The target is a type II toxin-antitoxin system toxin of the RelE/ParE family, from Actinomycetes: MTYRWSQLDEARTELREAASFLEDEREGWGDRFIDAVEAAIASIVESPHTWALHRGKARTPPVHTRSVAGFRYDIKYLVHGEEVVIIAYAHERRRPEYWARRVTS

The starting binder is an antibody Fv, with residues numbered sequentially along each chain: VH: QVQLQESGPGLVAPSQSLSITCTVSGFSLTSYAVNWVRQPPGKGLEWLGMILRSGSTDYNSALKSRLSISKDNSKSQVFLKMNSLHTDDTARYYCARREFLALDYWGQGTTVTVSS VL: DIVLTQSPASLSASVGETVTITCRASGNILGFLAWYQQKQGKSPQLLVYYADDLADGVPSRFSGSGSGTQYSLKINSLQPDDFGSYYCQHARVPTTFGGGTKLEIK

Backbone model:
């Protein structure tokens, strides 16, 4: 039932940058953000096909979105075989589909 | 240019209190958290706690009841106090600057021996 | 609290060899892991943060890797100055250290 998961290098960089930015905004926000990301990832890997599809260009495999509770970030991911691949930790105000070039058809 | 230096009592009797001062230079205590870490002789590193830029503190849960961390931003000093010492508290005590998710600069440490 | 298990506890290798030290976390730590070097009688020094980013001034023969619960520090082409102990750290609060790996050259 629980999937393996990985993240693209670009996503991993975004995670650190987001956490650092939030911590600079207010002490403790970086850690809270990482906790919320962990919870979101746990929900994804437990049931990866349950969460909403990203609204935009259709893709194969499809890109899903999962919100990070309490923060204005979404996790963009796809499922490849038995593995969840995290494509992005996308801030709501980023240009839509800015991560699209990370995904090859 | 970033430096941290610990100053402590050296030898302390059991059941007494330990006080160590960390004097920092090259950065402001309003801009960086400072952590305390100890190392018993021949053993590994143990995190004790930290004081945040704001003055808020977090402690190792196993030691929390005996620890107090405070600071004086204007004097560039961080203080560690540990009550009710045991011989197991014999260690080298370090202060270290925290750059989010890492301890990037460490003091040289000060050895505290708890012995009757 | 996250428990970090380092292996091996000690390691002997020759100058010029490549060694790998591992750190296993009791839960997923999302790459929030740092590596420190401590030479005999000295303070720890930061080598790697966020699993694979080298700290300023650290030679490129050091590299970190890993994700999830499994992390490694690799030292290519060992130099005499690389003797000492190496510690991993879960770099989030509450923070914890691994038990250490002692690297001896012979």
């Amino acid at each position: 039932m629980t999937y393996r998961w990985s993240q693209l290098d670009e996503a991993r960089t975004e995670l650190r940058e987001a956490a650092s930015f939030l911590e600079d905004e207010r002490e403790g926000w970086g850690d809270r953000f990482i906790d919320a990301v962990e919870a979101a990832i746990a929900s994804i890997v437990e049931s990866p096909h349950t969460w909403a599809l990203h609204r935009g260009k259709a893709r194969t495999p499809p890109v899903h979105t999962r919100s990070v509770a309490g923060f204005r970030y979404d996790i963009k991911y796809l499922v490849h075989g038995e593995e969840v691949v995290i494509i992005a930790y996308a801030h709501e105000r980023r240009r839509p589909e800015y991560w699209a070039r990370r995904v090859t058809s | 240019q970033v430096q941290l230096q610990e100053s402590g009592p050296g030898l302390v009797a059991p059941s007494q209190s330990l006080s160590i001062t960390c004097t920092v230079s090259g950065f402001s205590l309003t801009s960086y958290a400072v952590n305390w870490v100890r190392q018993p002789p021949g053993k590994g590193l143990e995190w004790l706690g930290m004081i945040l830029r704001s003055g808020s503190t977090d402690y190792n849960s196993a030691l929390k009841s005996r620890l107090s961390i405070s600071k004086d931003n204007s004097k560039s000093q961080v203080f560690l106090k540990m009550n009710s010492l045991h011989t197991d508290d014999t260690a080298r005590y370090y202060c270290a600057r925290r750059e989010f998710l890492a301890l990037d600069y460490w003091g040289q440490g000060t050895t505290v021996t708890v012995s009757s | 609290d996250i428990v970090l298990t380092q292996s091996p506890a000690s390691l002997s290798a020759s100058v010029g060899e490549t060694v790998t030290i591992t750190c296993r976390a009791s839960g997923n730590i999302l790459g929030f892991l740092a590596w420190y070097q401590q030479k005999q009688g000295k303070s720890p020094q930061l080598l790697v943060y966020y699993a694979d980013d080298l700290a300023d001034g650290v030679p490129s023969r050091f590299s970190g890797s890993g994700s999830g619960t499994q992390y490694s520090l690799k030292i290519n082409s060992l130099q005499p100055d690389d003797f000492g102990s190496y510690y991993c750290q879960h770099a989030r609060v509450p923070t914890t250290f691994g038990g250490g790996t002692k690297l001896e050259i012979k």

All structures and binding effects described here come from computation; none has been measured.

## Candidate 1: heavy-chain F100Y

The starting design is the first incumbent. Its heavy-chain Phe100, in CDR-H3, packs against target residues Ala19, Ser20, Glu23, Gly30 and Ile34. The substitution F100Y keeps the aromatic ring and adds a hydroxyl group.

F100Y appears to impair binding to the target severely, according to the prediction, and the incumbent stays. The model finds no reliable placement for heavy-chain Tyr100, so its new contacts cannot be described. A likely reason is that the added polar group is poorly accommodated where the plain ring packs closely.

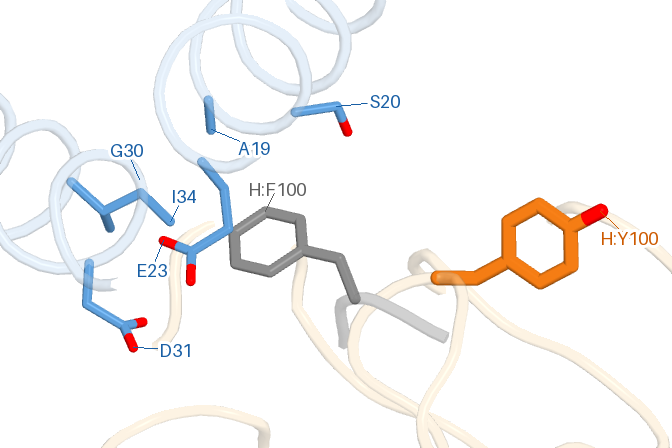
Heavy-chain F100Y laid onto the earlier design's pose, with the old side chain in gray, the new one in orange and target residues including Ala19, Glu23 and Ile34 in blue. Here and below, any dashes link polar atoms that lie close in one sampled model; some don't hold up in repeat predictions, and the text doesn't count them.

## Candidate 2: light-chain L30D and D53N

Two light-chain substitutions come together here. Leu30, in CDR-L1, packs on the target's Trp5 and Glu38, and L30D replaces it with an acid. Asp53, in CDR-L2, forms a salt bridge with the target's Arg16, and D53N removes its charge while keeping a polar side chain.

Binding with L30D and D53N is predicted to worsen by a large margin, so the incumbent is kept. Neither new side chain settles into a dependable position in the model. The pair probably suffers from lost greasy contact at Trp5, a new negative charge near Glu38 and a lost charge pairing at Arg16, but this candidate cannot say how much each matters.

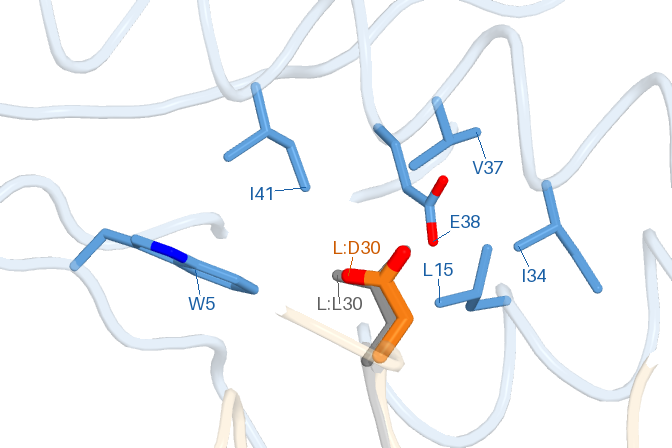
Light-chain L30D laid onto the earlier design's pose, near target residues Trp5, Ile34 and Glu38.

## Candidate 3: light-chain Y50F

Light-chain Tyr50, in CDR-L2, packs on the target's Arg12 and Arg16, and its side chain hydrogen-bonds to the backbone of Arg12. Y50F removes only the hydroxyl group.

Here is what Y50F does to this binder, by prediction: it lowers affinity, and the incumbent remains in place. Light-chain Phe50 still packs on Arg16, and its own backbone now hydrogen-bonds to Arg12, but the packing on Arg12 is gone. The loss of the side-chain hydrogen bond is the probable cause, since a phenylalanine side chain cannot form one.

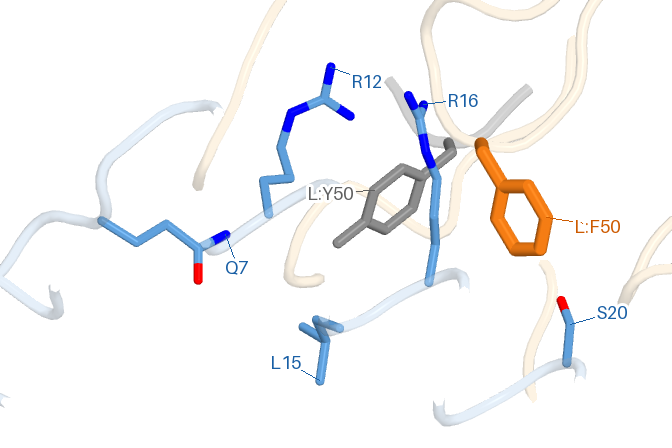
Light-chain Y50F beside target residues Arg12 and Arg16.

## Candidate 4: heavy-chain L52R and R53K

This candidate changes two neighbors in CDR-H2. Heavy-chain Leu52 packs on the target's Glu27. Heavy-chain Arg53 packs there too, forms a salt bridge with Glu27, hydrogen-bonds to it through its own backbone, and reaches the backbone of Glu23 with its side chain. L52R introduces a positive charge; R53K keeps one on a different side chain.

Together, L52R and R53K appear to have no real effect on binding to the target in the computed comparison, and the incumbent stays. Heavy-chain Arg52 still packs on Glu27. Lys53 keeps the packing and the backbone hydrogen bond but loses the salt bridge and the link to Glu23. This edge of the interface seems tolerant, although one substitution could be masking a cost of the other.

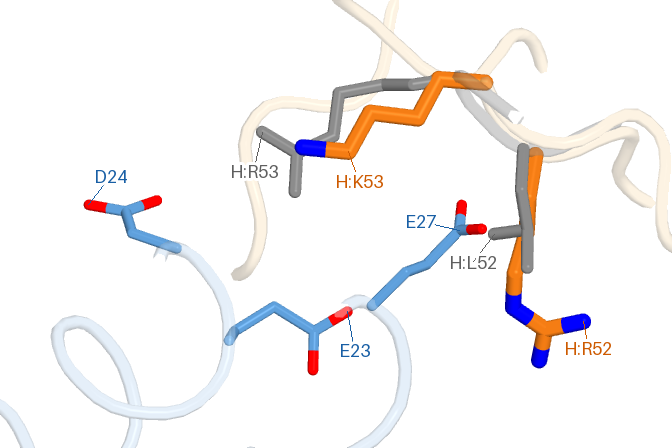
Heavy-chain L52R and R53K near target residues Glu23 and Glu27.

## Candidate 5: light-chain Y50W

The next substitution returns to light-chain Tyr50, with its packing on target residues Arg12 and Arg16 and its side-chain hydrogen bond to the Arg12 backbone. Y50W offers a larger aromatic side chain.

Binding with Y50W worsens greatly in the prediction, and the incumbent is retained. No trustworthy position emerges for Trp50. Its extra bulk is the likeliest difficulty, because aromatic character itself is preserved.

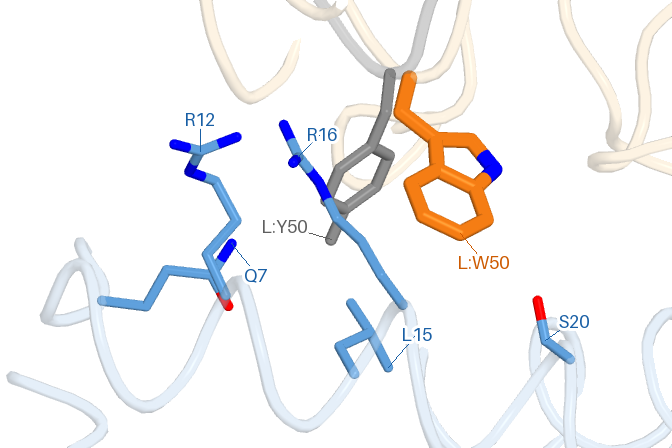
Light-chain Y50W near target residues Arg12, Leu15 and Arg16.

## Candidate 6: light-chain F32I

Light-chain Phe32, in CDR-L1, packs on the target's Leu15 and Ile34. F32I exchanges the aromatic ring for a smaller, branched hydrophobic side chain.

What F32I does to this binder, as modelled, is leave affinity about unchanged; the incumbent carries on. Ile32 keeps its contact with Ile34 but gives up Leu15. Elsewhere, heavy-chain Arg98 gains a salt bridge with the target's Asp31. That gain may offset the lost packing, and the greasy character that Ile34 meets is preserved in any case.

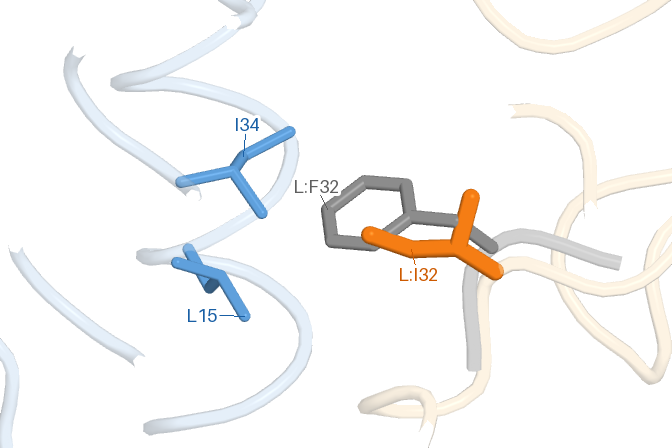
Light-chain F32I with target residues Leu15 and Ile34.

## Candidate 7: heavy-chain R98K

Heavy-chain Arg98, in CDR-H3, has no lasting contact with the target in the incumbent. R98K exchanges one positively charged side chain for another.

R98K appears to have no effect on predicted binding to the target, and the incumbent is unchanged. Lys98 also makes no steady contact, which fits the result: charge is conserved, and no established interaction is given up.

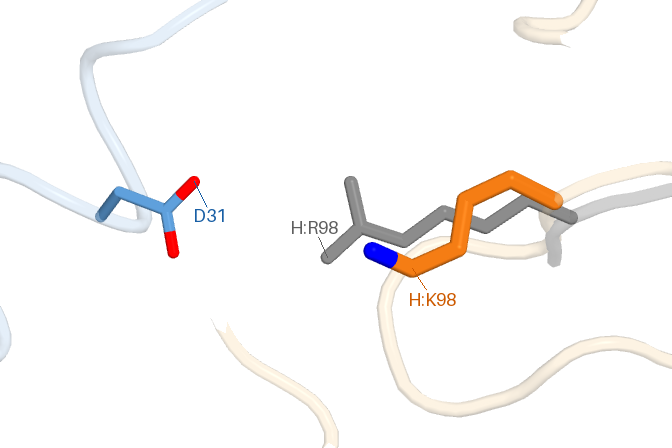
Heavy-chain R98K and the target's Asp31.

## Candidate 8: light-chain Y50L and D52N

Two CDR-L2 positions change at once. Light-chain Tyr50 packs on the target's Arg12 and Arg16 and hydrogen-bonds to the Arg12 backbone; Y50L puts a nonaromatic hydrophobic side chain there. Light-chain Asp52 forms a salt bridge with Arg12; D52N removes the charge.

Binding with Y50L and D52N worsens sharply, the model predicts, leaving the incumbent in place. Leu50 packs only on Arg16, while Asn52 retains a hydrogen bond to Arg12 in place of the salt bridge. Both changes weaken the hold on Arg12, which probably explains the loss, but their shares cannot be separated.

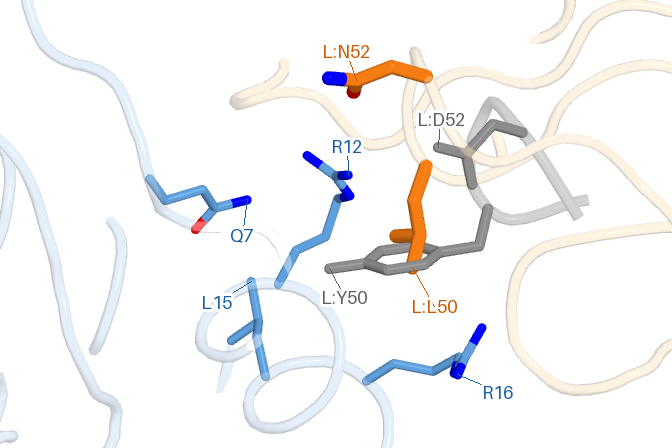
Light-chain Y50L and D52N near target residues Arg12 and Arg16.

## Candidate 9: light-chain D53S

Light-chain Asp53 pairs its negative charge with the target's Arg16. D53S substitutes a small, neutral, polar side chain.

Here is the computed effect of D53S on this binder: it keeps affinity about the same, and the incumbent stands. Ser53 forms a hydrogen bond to Arg16 where the salt bridge was. A polar partner may therefore be sufficient at this position, without a full charge.

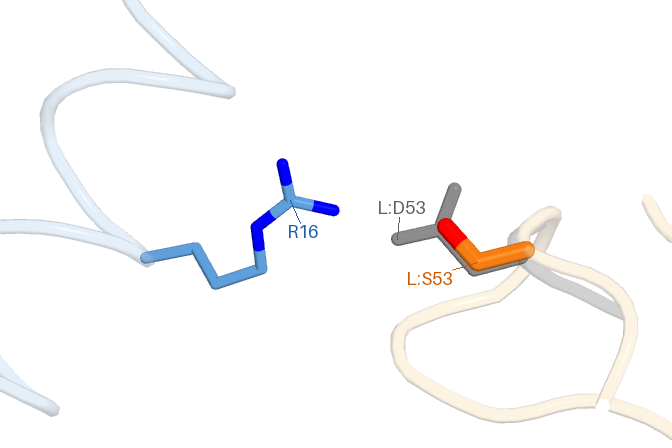
Light-chain D53S facing the target's Arg16.

## Candidate 10: light-chain Y50R

Light-chain Tyr50 is again the site, resting on target residues Arg12 and Arg16 and hydrogen-bonding to the Arg12 backbone. Y50R replaces the aromatic ring with a long, positively charged side chain.

Y50R appears to impair binding to the target heavily, again by prediction, and the incumbent is kept. The model leaves Arg50 without a firm placement. Repulsion is a reasonable explanation, since the new positive charge enters a neighborhood already occupied by the target's two arginines.

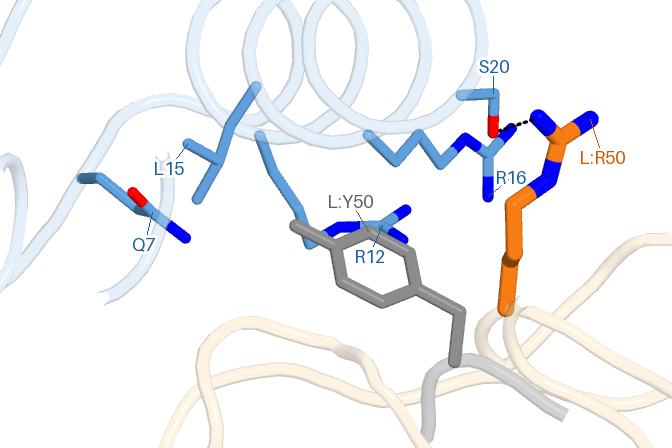
Light-chain Y50R near target residues Arg12 and Arg16.

## Candidate 11: light-chain Y50F and D53M

This candidate joins Y50F, which removes the hydroxyl that reaches the Arg12 backbone, with D53M, which replaces the acid paired with the target's Arg16 by a flexible hydrophobic side chain.

Binding with Y50F and D53M is expected to worsen, and the incumbent persists. Phe50 and Met53 both pack on Arg16, but Phe50 no longer touches Arg12. Heavy-chain Arg98 gains a salt bridge with the target's Asp31, while heavy-chain Phe100 loses its packing on Ala19, Glu23 and Gly30. Because Y50F alone is also predicted to weaken binding, the contribution of D53M remains unclear.

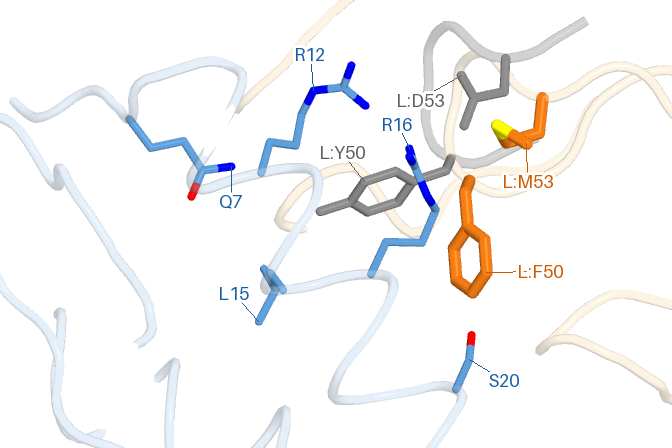
Light-chain Y50F and D53M near target residues Arg12 and Arg16.

## Candidate 12: light-chain R92M

Light-chain Arg92, in CDR-L3, forms salt bridges with the target's Asp31, Asp35 and Glu38, hydrogen-bonds to the backbone of Asp31, and packs on Ile34. R92M keeps a long side chain but removes its charge.

What R92M does to this binder, in the prediction, is lower affinity substantially; the incumbent stays. Met92 retains only the packing on Ile34. Heavy-chain Arg98 picks up a salt bridge with Asp31, and light-chain Leu30 gains packing on Val37, yet these do not compensate. The likely reason is that methionine leaves a cluster of target acids without its polar, positively charged partner.

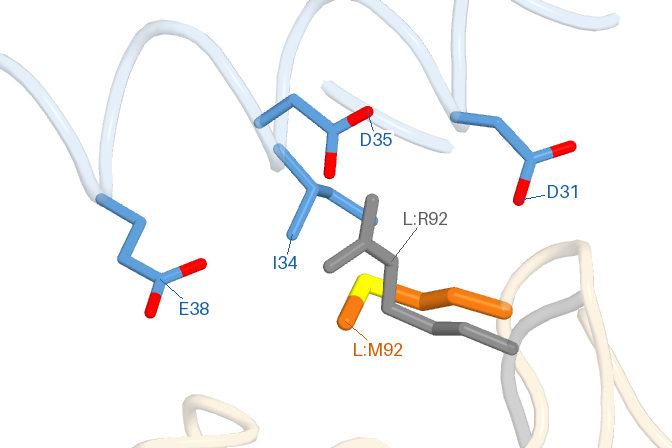
Light-chain R92M near target residues Asp31, Ile34, Asp35 and Glu38.

## Candidate 13: heavy-chain L52N

Heavy-chain Leu52 packs on the target's Glu27. L52N gives this CDR-H2 position a polar side chain.

L52N appears to have no appreciable effect on binding to the target, as computed, so the incumbent is not replaced. Asn52 still packs on Glu27, although neighboring heavy-chain Arg53 loses its own packing there. The retained contact suggests that position 52 does not depend on a greasy side chain.

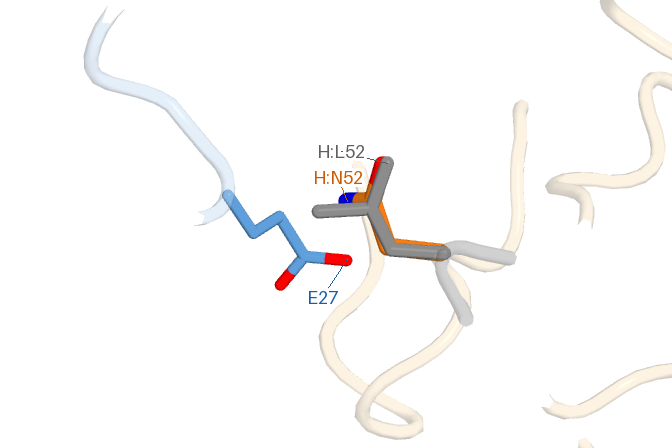
Heavy-chain L52N beside the target's Glu27.

## Candidate 14: heavy-chain R53N and light-chain R92H

One substitution falls in each chain. Heavy-chain Arg53 has its salt bridge, packing and backbone hydrogen bond at Glu27, plus a side-chain link to the Glu23 backbone; R53N removes the charge. Light-chain Arg92 serves Asp31, Asp35, Glu38 and Ile34; R92H brings in a smaller, polar aromatic side chain.

Binding with R53N and R92H holds about level in the prediction, and the incumbent continues. Asn53 keeps its packing and backbone hydrogen bond at Glu27. His92 hydrogen-bonds to Asp31 and Asp35 and packs on Asp31 and Ile34. Heavy-chain Arg98 also gains a salt bridge with Asp31, and heavy-chain Leu101 gains packing on Ile34. Preserved polar contact with the acids may explain the steadiness, though the two effects are not isolated.

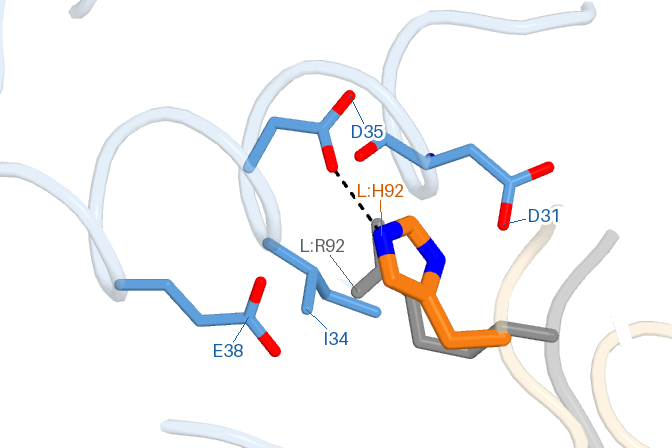
Light-chain R92H near target residues Asp31, Ile34, Asp35 and Glu38.

## Candidate 15: light-chain G31D

Light-chain Gly31, in CDR-L1, makes no steady contact with the target. G31D gives this position an acidic side chain.

Here is what G31D does to this binder, as predicted: it raises affinity, and the candidate becomes the new incumbent. Asp31 of the light chain packs on the target's Arg12 and forms a salt bridge with it. Heavy-chain Arg98 also gains a salt bridge with the target's own Asp31. The simplest inference is that a previously idle position now supplies a charge opposite to that of Arg12.

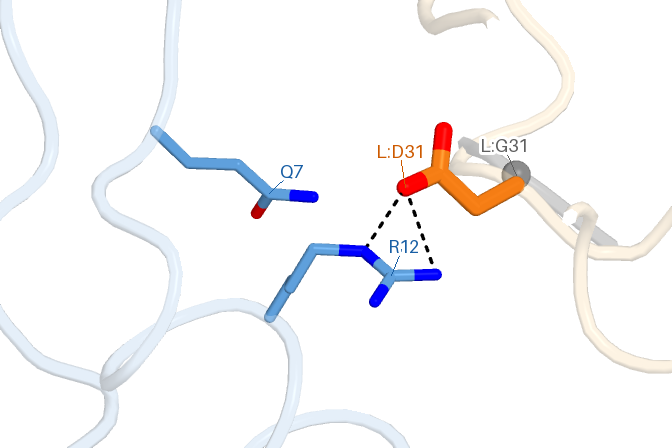
Light-chain G31D near the target's Arg12.

## Candidate 16: light-chain N28M and Y50F

Built on the G31D incumbent, this candidate carries two light-chain substitutions. Asn28, in CDR-L1, packs on the target's Trp5; N28M makes it longer and hydrophobic. Tyr50 packs on Arg12 and Arg16 and hydrogen-bonds to Arg12 through its own backbone and to the Arg12 backbone through its side chain; Y50F removes the hydroxyl.

N28M and Y50F together appear to improve predicted binding to the target, and this candidate becomes the incumbent. Met28 packs on Trp5, Glu38 and Ile41. Phe50 keeps its packing on both arginines and its backbone hydrogen bond, losing only the side-chain one. The broader hydrophobic contact of Met28 may outweigh that loss, but N28M is never tested alone.

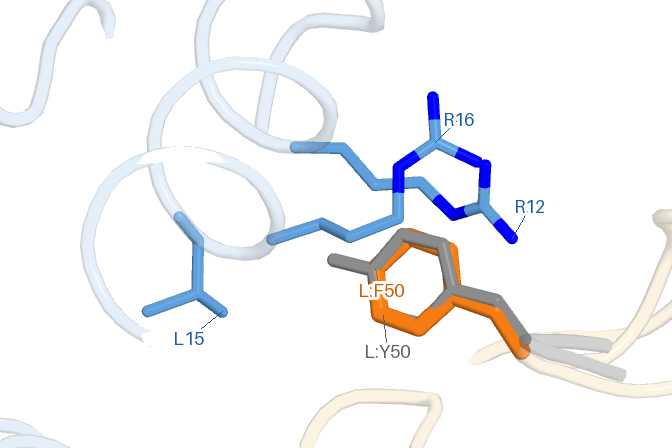
Light-chain Y50F near target residues Arg12, Leu15 and Arg16.

## The overall best

The last incumbent is the overall best. It carries light-chain G31D, N28M and Y50F, and is predicted to bind far better than the starting design: VH: QVQLQESGPGLVAPSQSLSITCTVSGFSLTSYAVNWVRQPPGKGLEWLGMILRSGSTDYNSALKSRLSISKDNSKSQVFLKMNSLHTDDTARYYCARREFLALDYWGQGTTVTVSS VL: DIVLTQSPASLSASVGETVTITCRASGMILDFLAWYQQKQGKSPQLLVYFADDLADGVPSRFSGSGSGTQYSLKINSLQPDDFGSYYCQHARVPTTFGGGTKLEIK

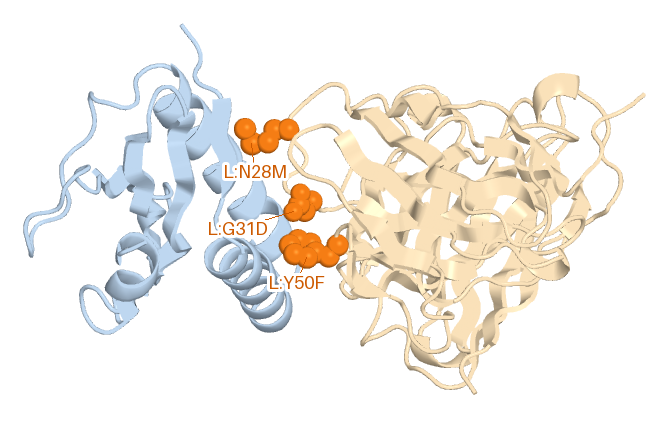
The whole final complex, with the target in pale blue, the binder in pale orange and the side chains that differ from the start as orange spheres.

## What this target asks of a binder

The predictions favor a binder that answers the target's charges and covers the greasy surface between them. Light-chain position 31 favors an acid to meet Arg12. Asp52 also pairs with Arg12 and is prudent to keep, although its neutral replacement is tested only alongside Y50L. At position 53, serine serves about as well as aspartate, so a polar partner for Arg16 seems adequate.

Light-chain position 50 favors an aromatic side chain of moderate size. Tryptophan and arginine are predicted to be very costly, and leucine fares badly in company with D52N. Phenylalanine is worse than tyrosine in the original setting, but acceptable in the final combination.

Light-chain position 92 needs polar contact with Asp31 and its acidic neighbors: arginine provides it, histidine may, and methionine does not. Around Trp5, hydrophobic side chains at light-chain positions 28 and 30 look favorable, while an acid at 30 is best avoided, with the caution that both positions are tested only in pairs. Position 32 accepts either phenylalanine or isoleucine.

On the heavy chain, Phe100 is best left alone, since even an added hydroxyl is predicted to be harmful. Positions 52 and 53 near Glu27 are more forgiving, and offer less evidence of a route to stronger binding.